# Reading a minibinder's interface with potato multicystatin

The target is a cystatin domain from multicystatin, a cysteine protease inhibitor of potato (Solanum tuberosum). The site takes in the domain's N-terminal stretch, two hairpin loops with their adjoining strands, and a little of its helix.

Target sequence: KTGGIINVPNPNSPEFQDLARFAVQDYNNTQNAHLEFVENLNVKEQLVSGMMYYITLAATDAGNKKEYEAKIWVKEWEDFKKVIDFKLVGNDSAK

Starting binder, 69 residues long: DNDSDLSEEDKERIIRYLQRIIVSMIKRLYRNMIRLIGSENREGREAVNRFLDALSEIAGSALESFLEQ

The two are predicted to dock like this:
């Protein structure tokens, strides 16, 4: 069973780029970091208490492009967003 | 019970569509329930939130079960 998690066909739509930037901003604020968002590589979504988004994104860390995974909980009806998890998963294959 | 004529891509497309409808319906329901109880009623808003959270989770579980059929 997939757990109801499904792929999004356009991971770099404005909506998902905005969510990714939100997650990067949250990470920078909470960790006193200076990541700069580059692009989304993949987005998955799951209907839960609202929508859970799983975004694989690229961001630069001190000029080095790295891959991160963000888990973002959104309840659109009450304008609620929360970053549940944000972690480094790997470097961009382009180096 | 597993009569699936749909590709995995088609199933995902249908689920994405249903998720959009479900979220839209919950948004409308939220707005109407808050209007009825008054936006200043904190206890009522929390109860509405708990109800809609549960409804959303039930809907999500139903969609997952649908995928398995």

The binder meets the site with two helices. Helix 1 runs from the target's Ile6 and Pro9, past Glu45 and Leu47, to Trp77. Helix 2 returns along the target's Val48–Gly50 loop toward Gly3 and Gly4.

Every structure and outcome here comes from computer prediction, not from a bench measurement. Each mutant carries one or more swaps in the binder and is compared with the reference, meaning the best design so far.

## The end of helix 2 and the middle of helix 1

p.Glu68Gln makes predicted binding essentially no different. The binder's Glu68 only grazes the target's Lys1, and glutamine finds no lasting partner. Opposite charges can attract, but this pair seems too loosely associated to matter. The starting design remains the reference.

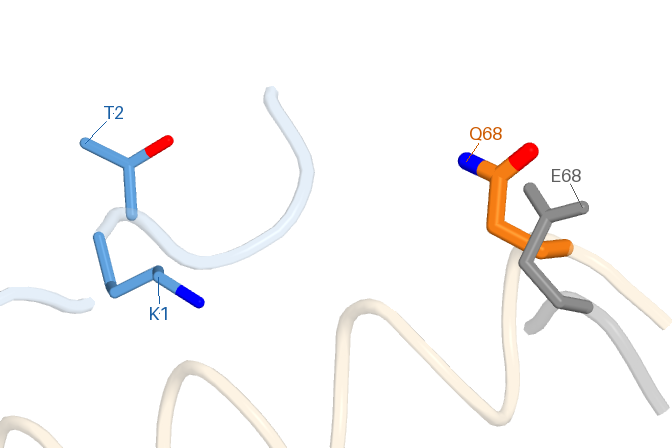
p.Glu68Gln near the target's Lys1 and Thr2, with the old side chain in gray, the new one in orange and target residues in blue. Each close-up shows one of several predicted models, with close polar atoms joined by dashes; only those that persist from model to model count as bonds in the text.

p.Ile15Tyr, p.Val23Ile and p.Lys27Tyr: predicted binding deteriorates sharply versus the reference. In the reference, Ile15 rests against the target's Ile6, and Val23 lightly touches its Leu47, Met51 and Glu76. The binder's Lys27 lies along the target's Trp77 and forms a salt bridge with Glu76. The mutant has no reliable placement, so its contacts cannot be read. Added bulk and the missing positive charge are both plausible causes, and no single swap can be blamed.

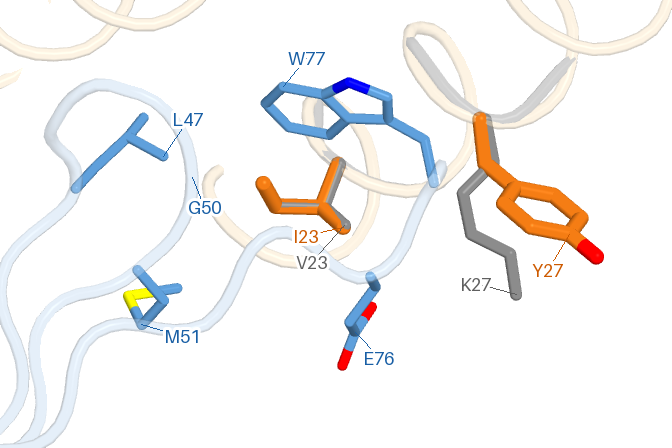
p.Val23Ile and p.Lys27Tyr with the target's Leu47, Gly50, Met51, Glu76 and Trp77.

Following p.Lys27Glu, p.Leu63Lys and p.Glu68Asp, the complex is predicted to be far less stable. Again the prediction settles on no trustworthy arrangement. Glu27 would put an acid beside the target's Glu76, Lys63 brings charge where leucine skims the target's Leu47, and Asp68 shortens a marginal side chain. Both mutants that replace Lys27 fare badly, which suggests its salt bridge is valuable, although each carries other swaps.

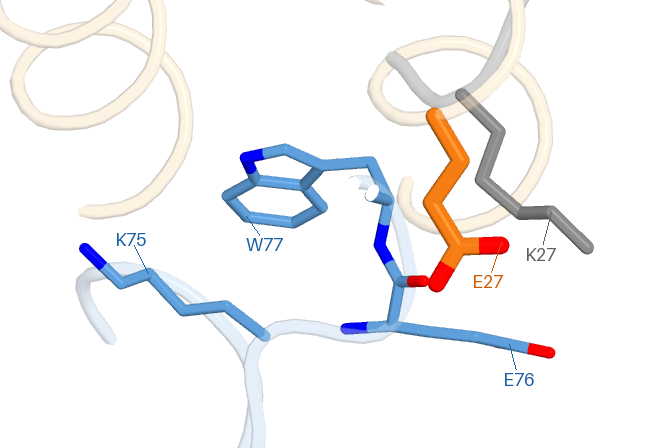
p.Lys27Glu, laid onto the earlier design's pose, with the target's Lys75, Glu76 and Trp77.

## Helix 1, from the Pro9 patch to Trp77

p.Arg16His makes predicted binding stronger. Arg16 lies against the target's Ile6 and Pro9 and hydrogen bonds to the backbone of Asn7. Histidine keeps the Pro9 contact and instead hydrogen bonds to the target's Glu45.

The neighbors rearrange too. The binder's Arg20 moves its salt bridge from the target's Glu45 to Glu15, and the binder's Glu12 gains a hydrogen bond to Asn7. A compact ring that can both lean on proline and bond to a carboxylate probably suits this spot better than a long, flexible arginine. This mutant becomes the reference.

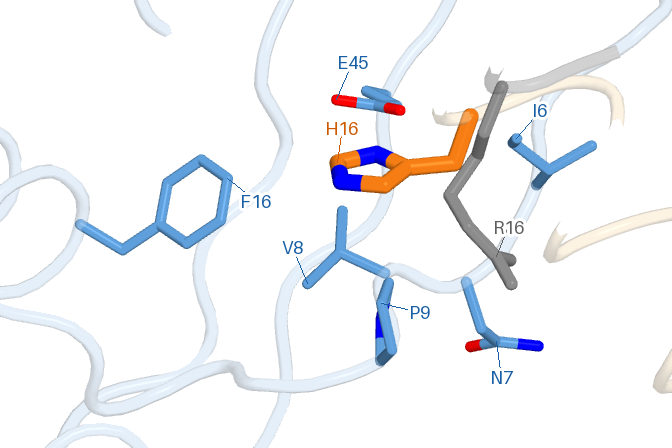
p.Arg16His among the target's Ile6, Asn7, Val8, Pro9, Phe16 and Glu45.

p.Ile26Leu: predicted binding holds steady versus the reference. Both isomers sit against the target's Trp77, and the binder's Leu52 now joins them on that residue. The broad indole apparently accepts either hydrocarbon shape, and the extra contact brings no clear benefit. The swap is not adopted here.

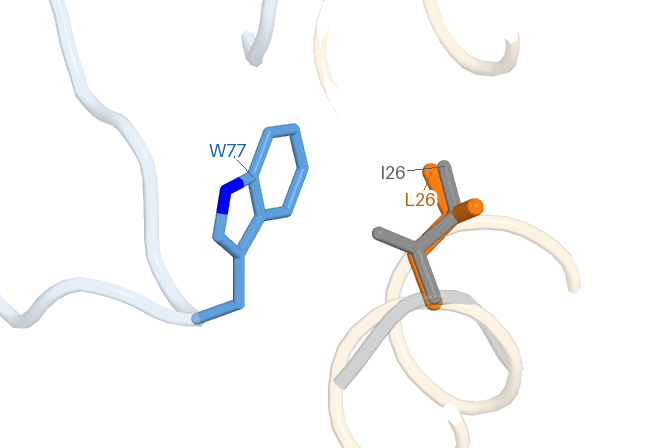
p.Ile26Leu beside the target's Trp77.

## The target's Asn7 and its central loop

Following p.Glu12Lys, p.Arg20Lys and p.Asn49Asp, the modelled complex is less stable. Glu12 contacts the target's Ile6 and hydrogen bonds to Asn7, whereas Lys12 merely brushes Ile6. Lys20 preserves the salt bridge to the target's Glu15.

At binder position 49, asparagine only skirts the target's Glu78. Aspartate gains a salt bridge to Lys75 and a hydrogen bond to Trp77, but sits near Glu78's like charge. The binder's Leu52 reaches Trp77, while its Asp53 loses a backbone hydrogen bond to the target's Ser49. The losses seem to outweigh the new bonds, though the swaps cannot be separated.

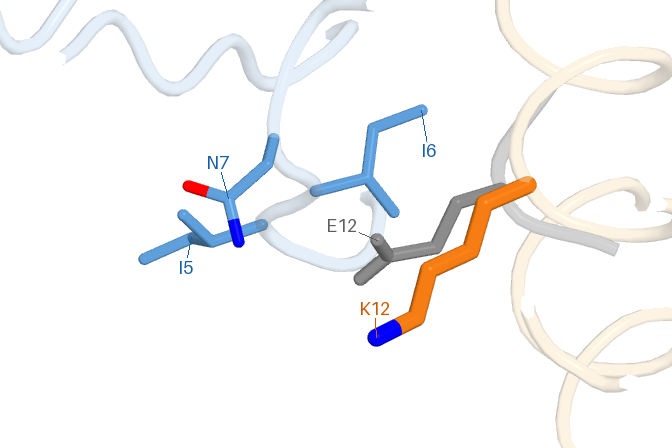
p.Glu12Lys next to the target's Ile5, Ile6 and Asn7.

p.Ala59Gly makes predicted binding weaker. Either residue is only just within reach of the target's Leu47, so direct contact explains little. However, the backbone hydrogen bond from the binder's Asp53 to the target's Ser49 disappears again. Glycine favors helices much less than alanine does, so it may loosen helix 2 where it meets the loop.

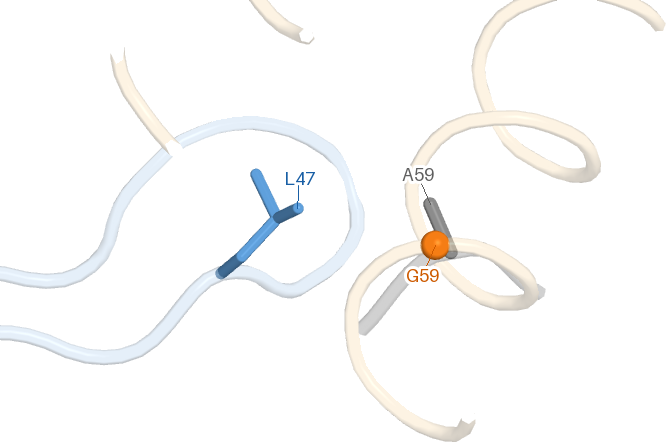
p.Ala59Gly near the target's Leu47.

p.Glu12Ala: predicted binding deteriorates versus the reference. Alanine is too short to maintain Glu12's packing with the target's Ile6 and Asn7, and its side chain cannot hydrogen bond. A new contact between the binder's His16 and the target's Glu45 does not compensate. This single swap shows that Glu12 contributes, and suggests its loss also hurt the Lys12 mutant.

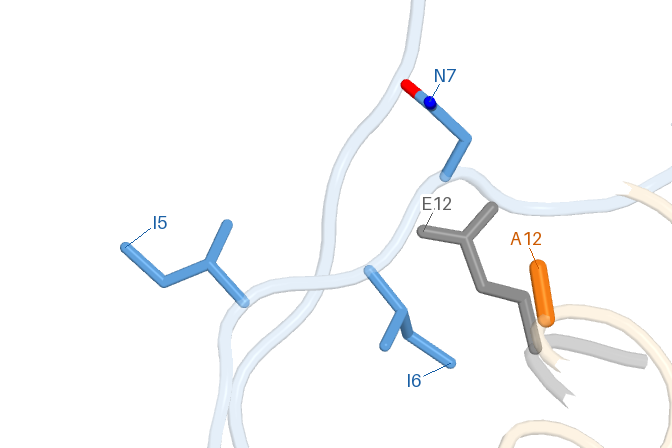
p.Glu12Ala next to the target's Ile5, Ile6 and Asn7.

Following p.Arg13Met, p.Ile26Leu and p.Glu57Ala, the complex is predicted to be more stable. Arg13 hardly meets the target's Pro9, while methionine settles against its nonpolar ring. Leu26 again shares the target's Trp77 with the binder's Leu52. Glu57 contacts the target's Val48 and hydrogen bonds to Ser49; with alanine there, the link becomes a backbone-to-backbone hydrogen bond with Val48.

Since p.Ile26Leu alone changes little, the gain probably involves better cover for Pro9, a closer approach to the loop, or the combination. All three swaps pass into the new reference.

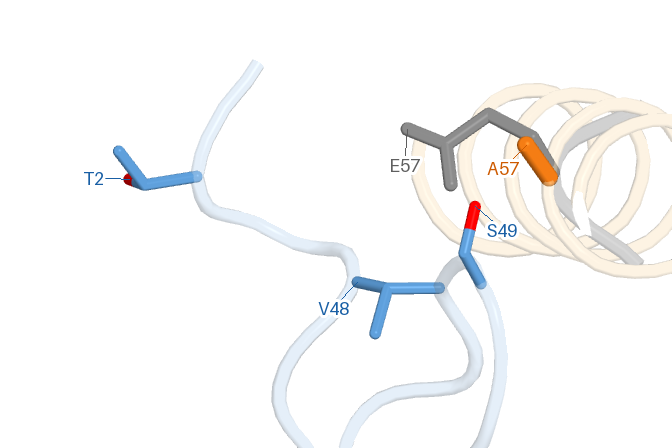
p.Glu57Ala with the target's Thr2, Val48 and Ser49.

## Along helix 2

p.Ser65Glu makes predicted binding no different to speak of. Neither serine nor glutamate keeps any contact with the target, so the added charge has no evident partner. The reference is unchanged.

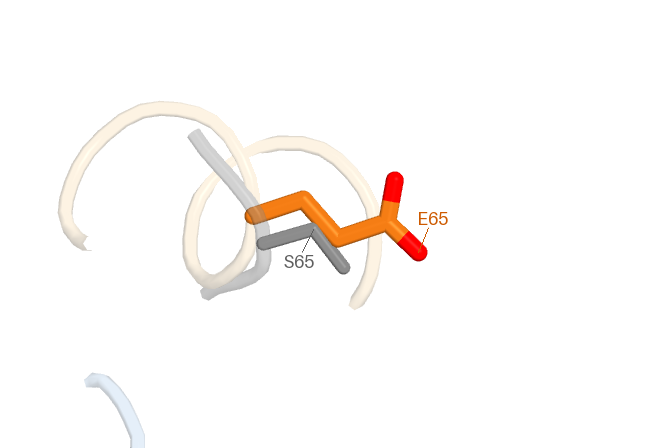
p.Ser65Glu, with no target residue close enough to be drawn.

p.Gly60Met: predicted binding deteriorates steeply versus the reference. Gly60 just skims the target's Leu47, and methionine presses on both Leu47 and Val48. That sounds like useful hydrophobic contact, but the binder's Ser56 loses its packing with the target's Ser49, and the binder's Asp53 exchanges its backbone hydrogen bond to Ser49 for a side-chain one.

Asp53 also moves clear of the target's Glu78, and the binder's Asn49 bonds to Trp77 and Glu78, without rescuing the mutant. The likely reading is that glycine leaves room for the loop and methionine wedges it out of position.

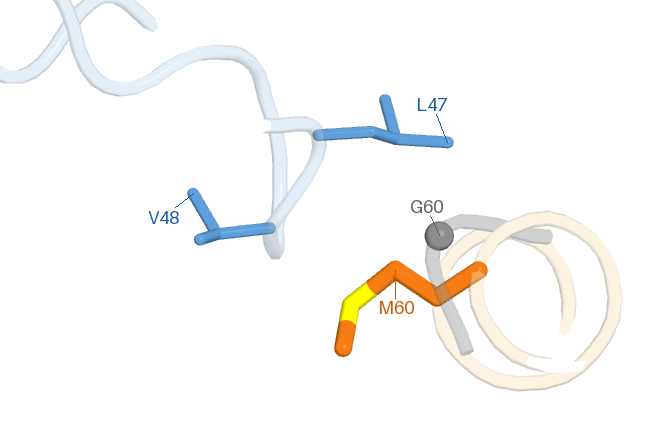
p.Gly60Met against the target's Leu47 and Val48.

Following p.Ser56Thr, the modelled complex is much less stable. Ser56 hydrogen bonds to the backbone of the target's Val48 and Gly50 and nestles against Ser49 and Trp77. Threonine touches Leu47, Val48 and Ser49 but makes neither bond, despite keeping a hydroxyl.

The binder's Ile22 also loses the target's Leu47, and Asp53 loses its backbone bond to Ser49. As before, the binder's Asn49 bonds to Trp77 and Glu78 to no avail. One extra methyl group seems enough to spoil a tight polar fit.

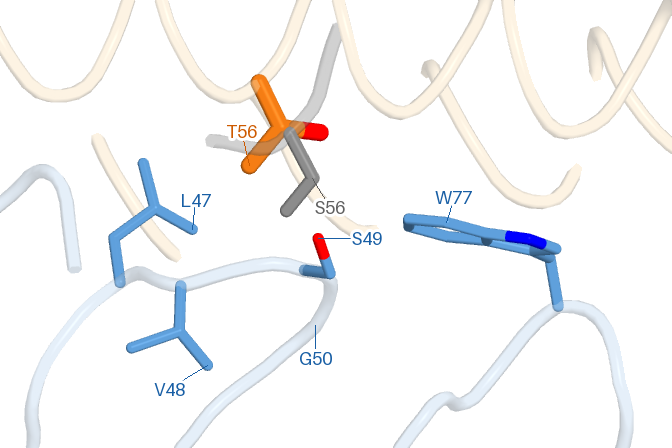
p.Ser56Thr among the target's Leu47, Val48, Ser49, Gly50 and Trp77.

p.Glu64Asp leaves predicted binding about the same. Glu64 lies across the target's Gly3 and Gly4. The shorter aspartate keeps Gly4 and hydrogen bonds to Gln46, apparently an even trade, and is not carried forward.

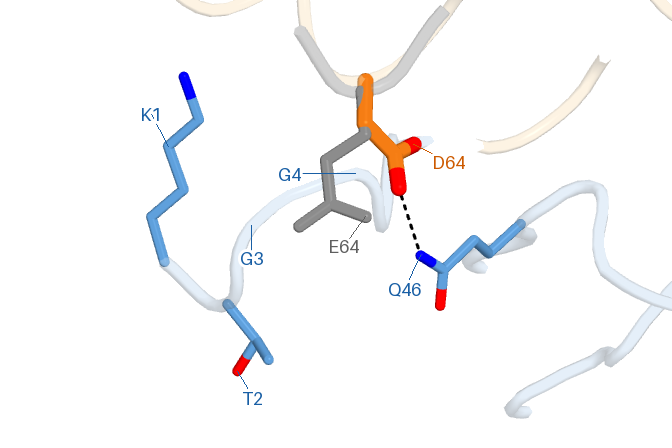
p.Glu64Asp with the target's Lys1, Thr2, Gly3, Gly4 and Gln46.

p.Ser39Glu, p.Ala54Ser and p.Glu64Ala: predicted binding holds steady versus the reference. Binder positions 39, in a loop, and 54, in helix 2, stay off the target before and after. Ala64 retains only a faint touch on the target's Gly3 and Gly4. Together with the aspartate result, this suggests position 64 contributes little. The reference stays.

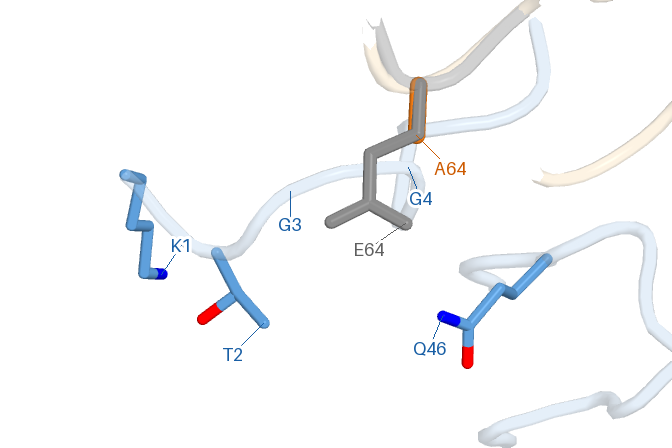
p.Glu64Ala with the target's Lys1, Thr2, Gly3, Gly4 and Gln46.

## Around the target's Leu47 and Trp77

Following p.Ile22Val, p.Tyr30Met and p.Asp53Thr, the complex is predicted to be far less stable. Val22 still contacts the target's Leu47. Met30 keeps Tyr30's contact with Trp77 but not with Glu78, which the binder's Asn49 now touches.

Thr53 still lies against the target's Ser49, but lacks Asp53's backbone hydrogen bond to it and the salt bridge to Lys75. Relief from the like charge of Glu78 evidently does not make up the difference. Position 53 is the leading suspect, though the two smaller side chains on helix 1 may share the cost.

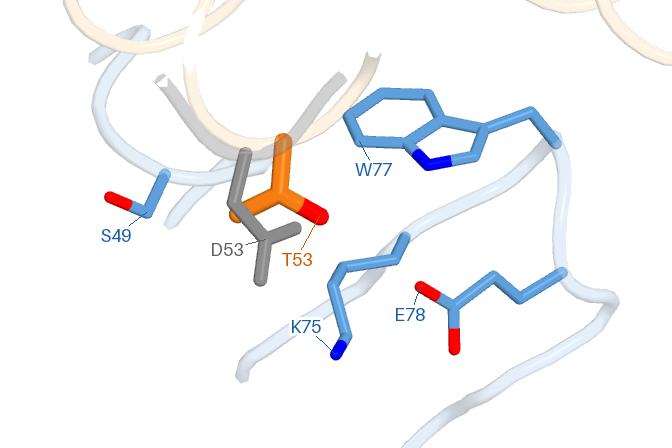
p.Asp53Thr with the target's Ser49, Lys75, Trp77 and Glu78.

p.Glu8Arg, p.Gln19Ile and p.Tyr30Lys make little difference to predicted binding. Binder position 8 stays away from the target. Gln19 hydrogen bonds to the target's Glu45 and the backbone of Leu47, while isoleucine substitutes nonpolar contact with Glu45, Leu47 and Met51. Lys30 gives up the target's Glu78 but lies along Trp77 and bonds to its backbone.

Elsewhere in the binder, Lys27 leaves Trp77, Asp53 hydrogen bonds to it, and Asn49 and Leu63 reach the target's Glu78 and Leu47, respectively. Gains and losses may cancel, and these swaps are not kept.

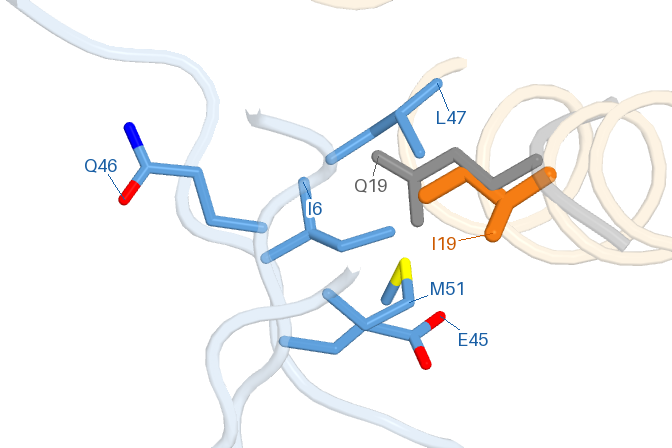
p.Gln19Ile with the target's Ile6, Glu45, Gln46, Leu47 and Met51.

p.Ser61Gln: predicted binding stays level with the reference. Neither side chain engages the target consistently. Although it is next to the sensitive Gly60 in sequence, binder position 61 appears to have room to spare.

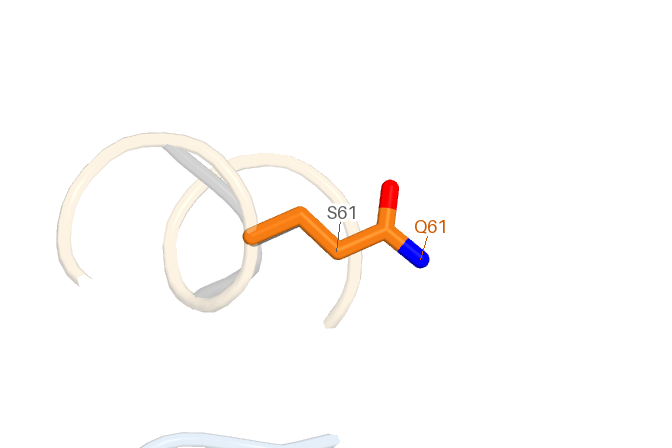
p.Ser61Gln, with no target residue near enough to be drawn.

## What this target wants from a binder

The best design overall carries p.Arg13Met, p.Arg16His, p.Ile26Leu and p.Glu57Ala. Its predicted binding is far better than the starting design's, and its interface is modelled with confidence.

Final sequence: DNDSDLSEEDKEMIIHYLQRIIVSMLKRLYRNMIRLIGSENREGREAVNRFLDALSAIAGSALESFLEQ

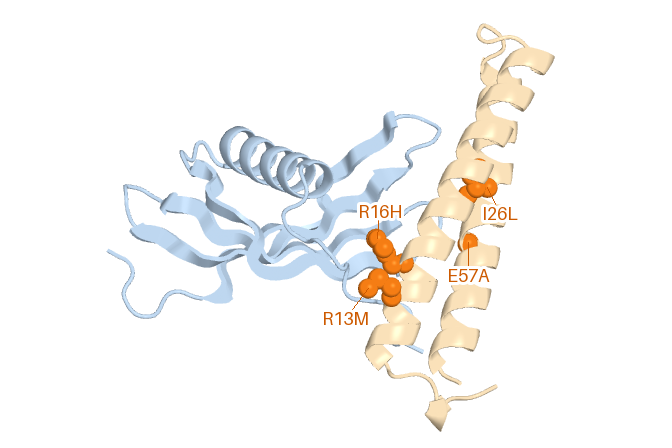
The whole final complex, with the target in pale blue, the binder in pale orange and the side chains that differ from the start as orange spheres.

On helix 1, the predictions favor Glu12 bonding to the target's Asn7, and His16 bridging its Pro9 and Glu45, with Arg20 paired to its Glu15. Nonpolar side chains at binder positions 13, 15 and 22 cover the target's Pro9, Ile6 and Leu47, although Met13 is never tested alone. The target's Trp77 accepts leucine or isoleucine at position 26, and its Glu76 appears to want a positive partner such as Lys27. Positions 19 and 30 can change chemistry, at least in combination.

On helix 2, the predictions favor a close fit to the target's Val48–Gly50 loop: serine at binder position 56, glycine at 60 and the helix-friendly alanine at 59. Ala57 and Asp53 suit this fit on less direct evidence, with Asp53 also pairing with the target's Lys75. Every mutant seen to lose position 53's backbone hydrogen bond to the target's Ser49 fares worse.

The things to avoid are bulk against that loop, glycine at binder position 59, and swaps that strip away the polar contacts of Glu12, Lys27 or Asp53. Binder positions 8, 39, 54, 61, 64, 65 and 68 tolerate the swaps tried, but offer no predicted gain.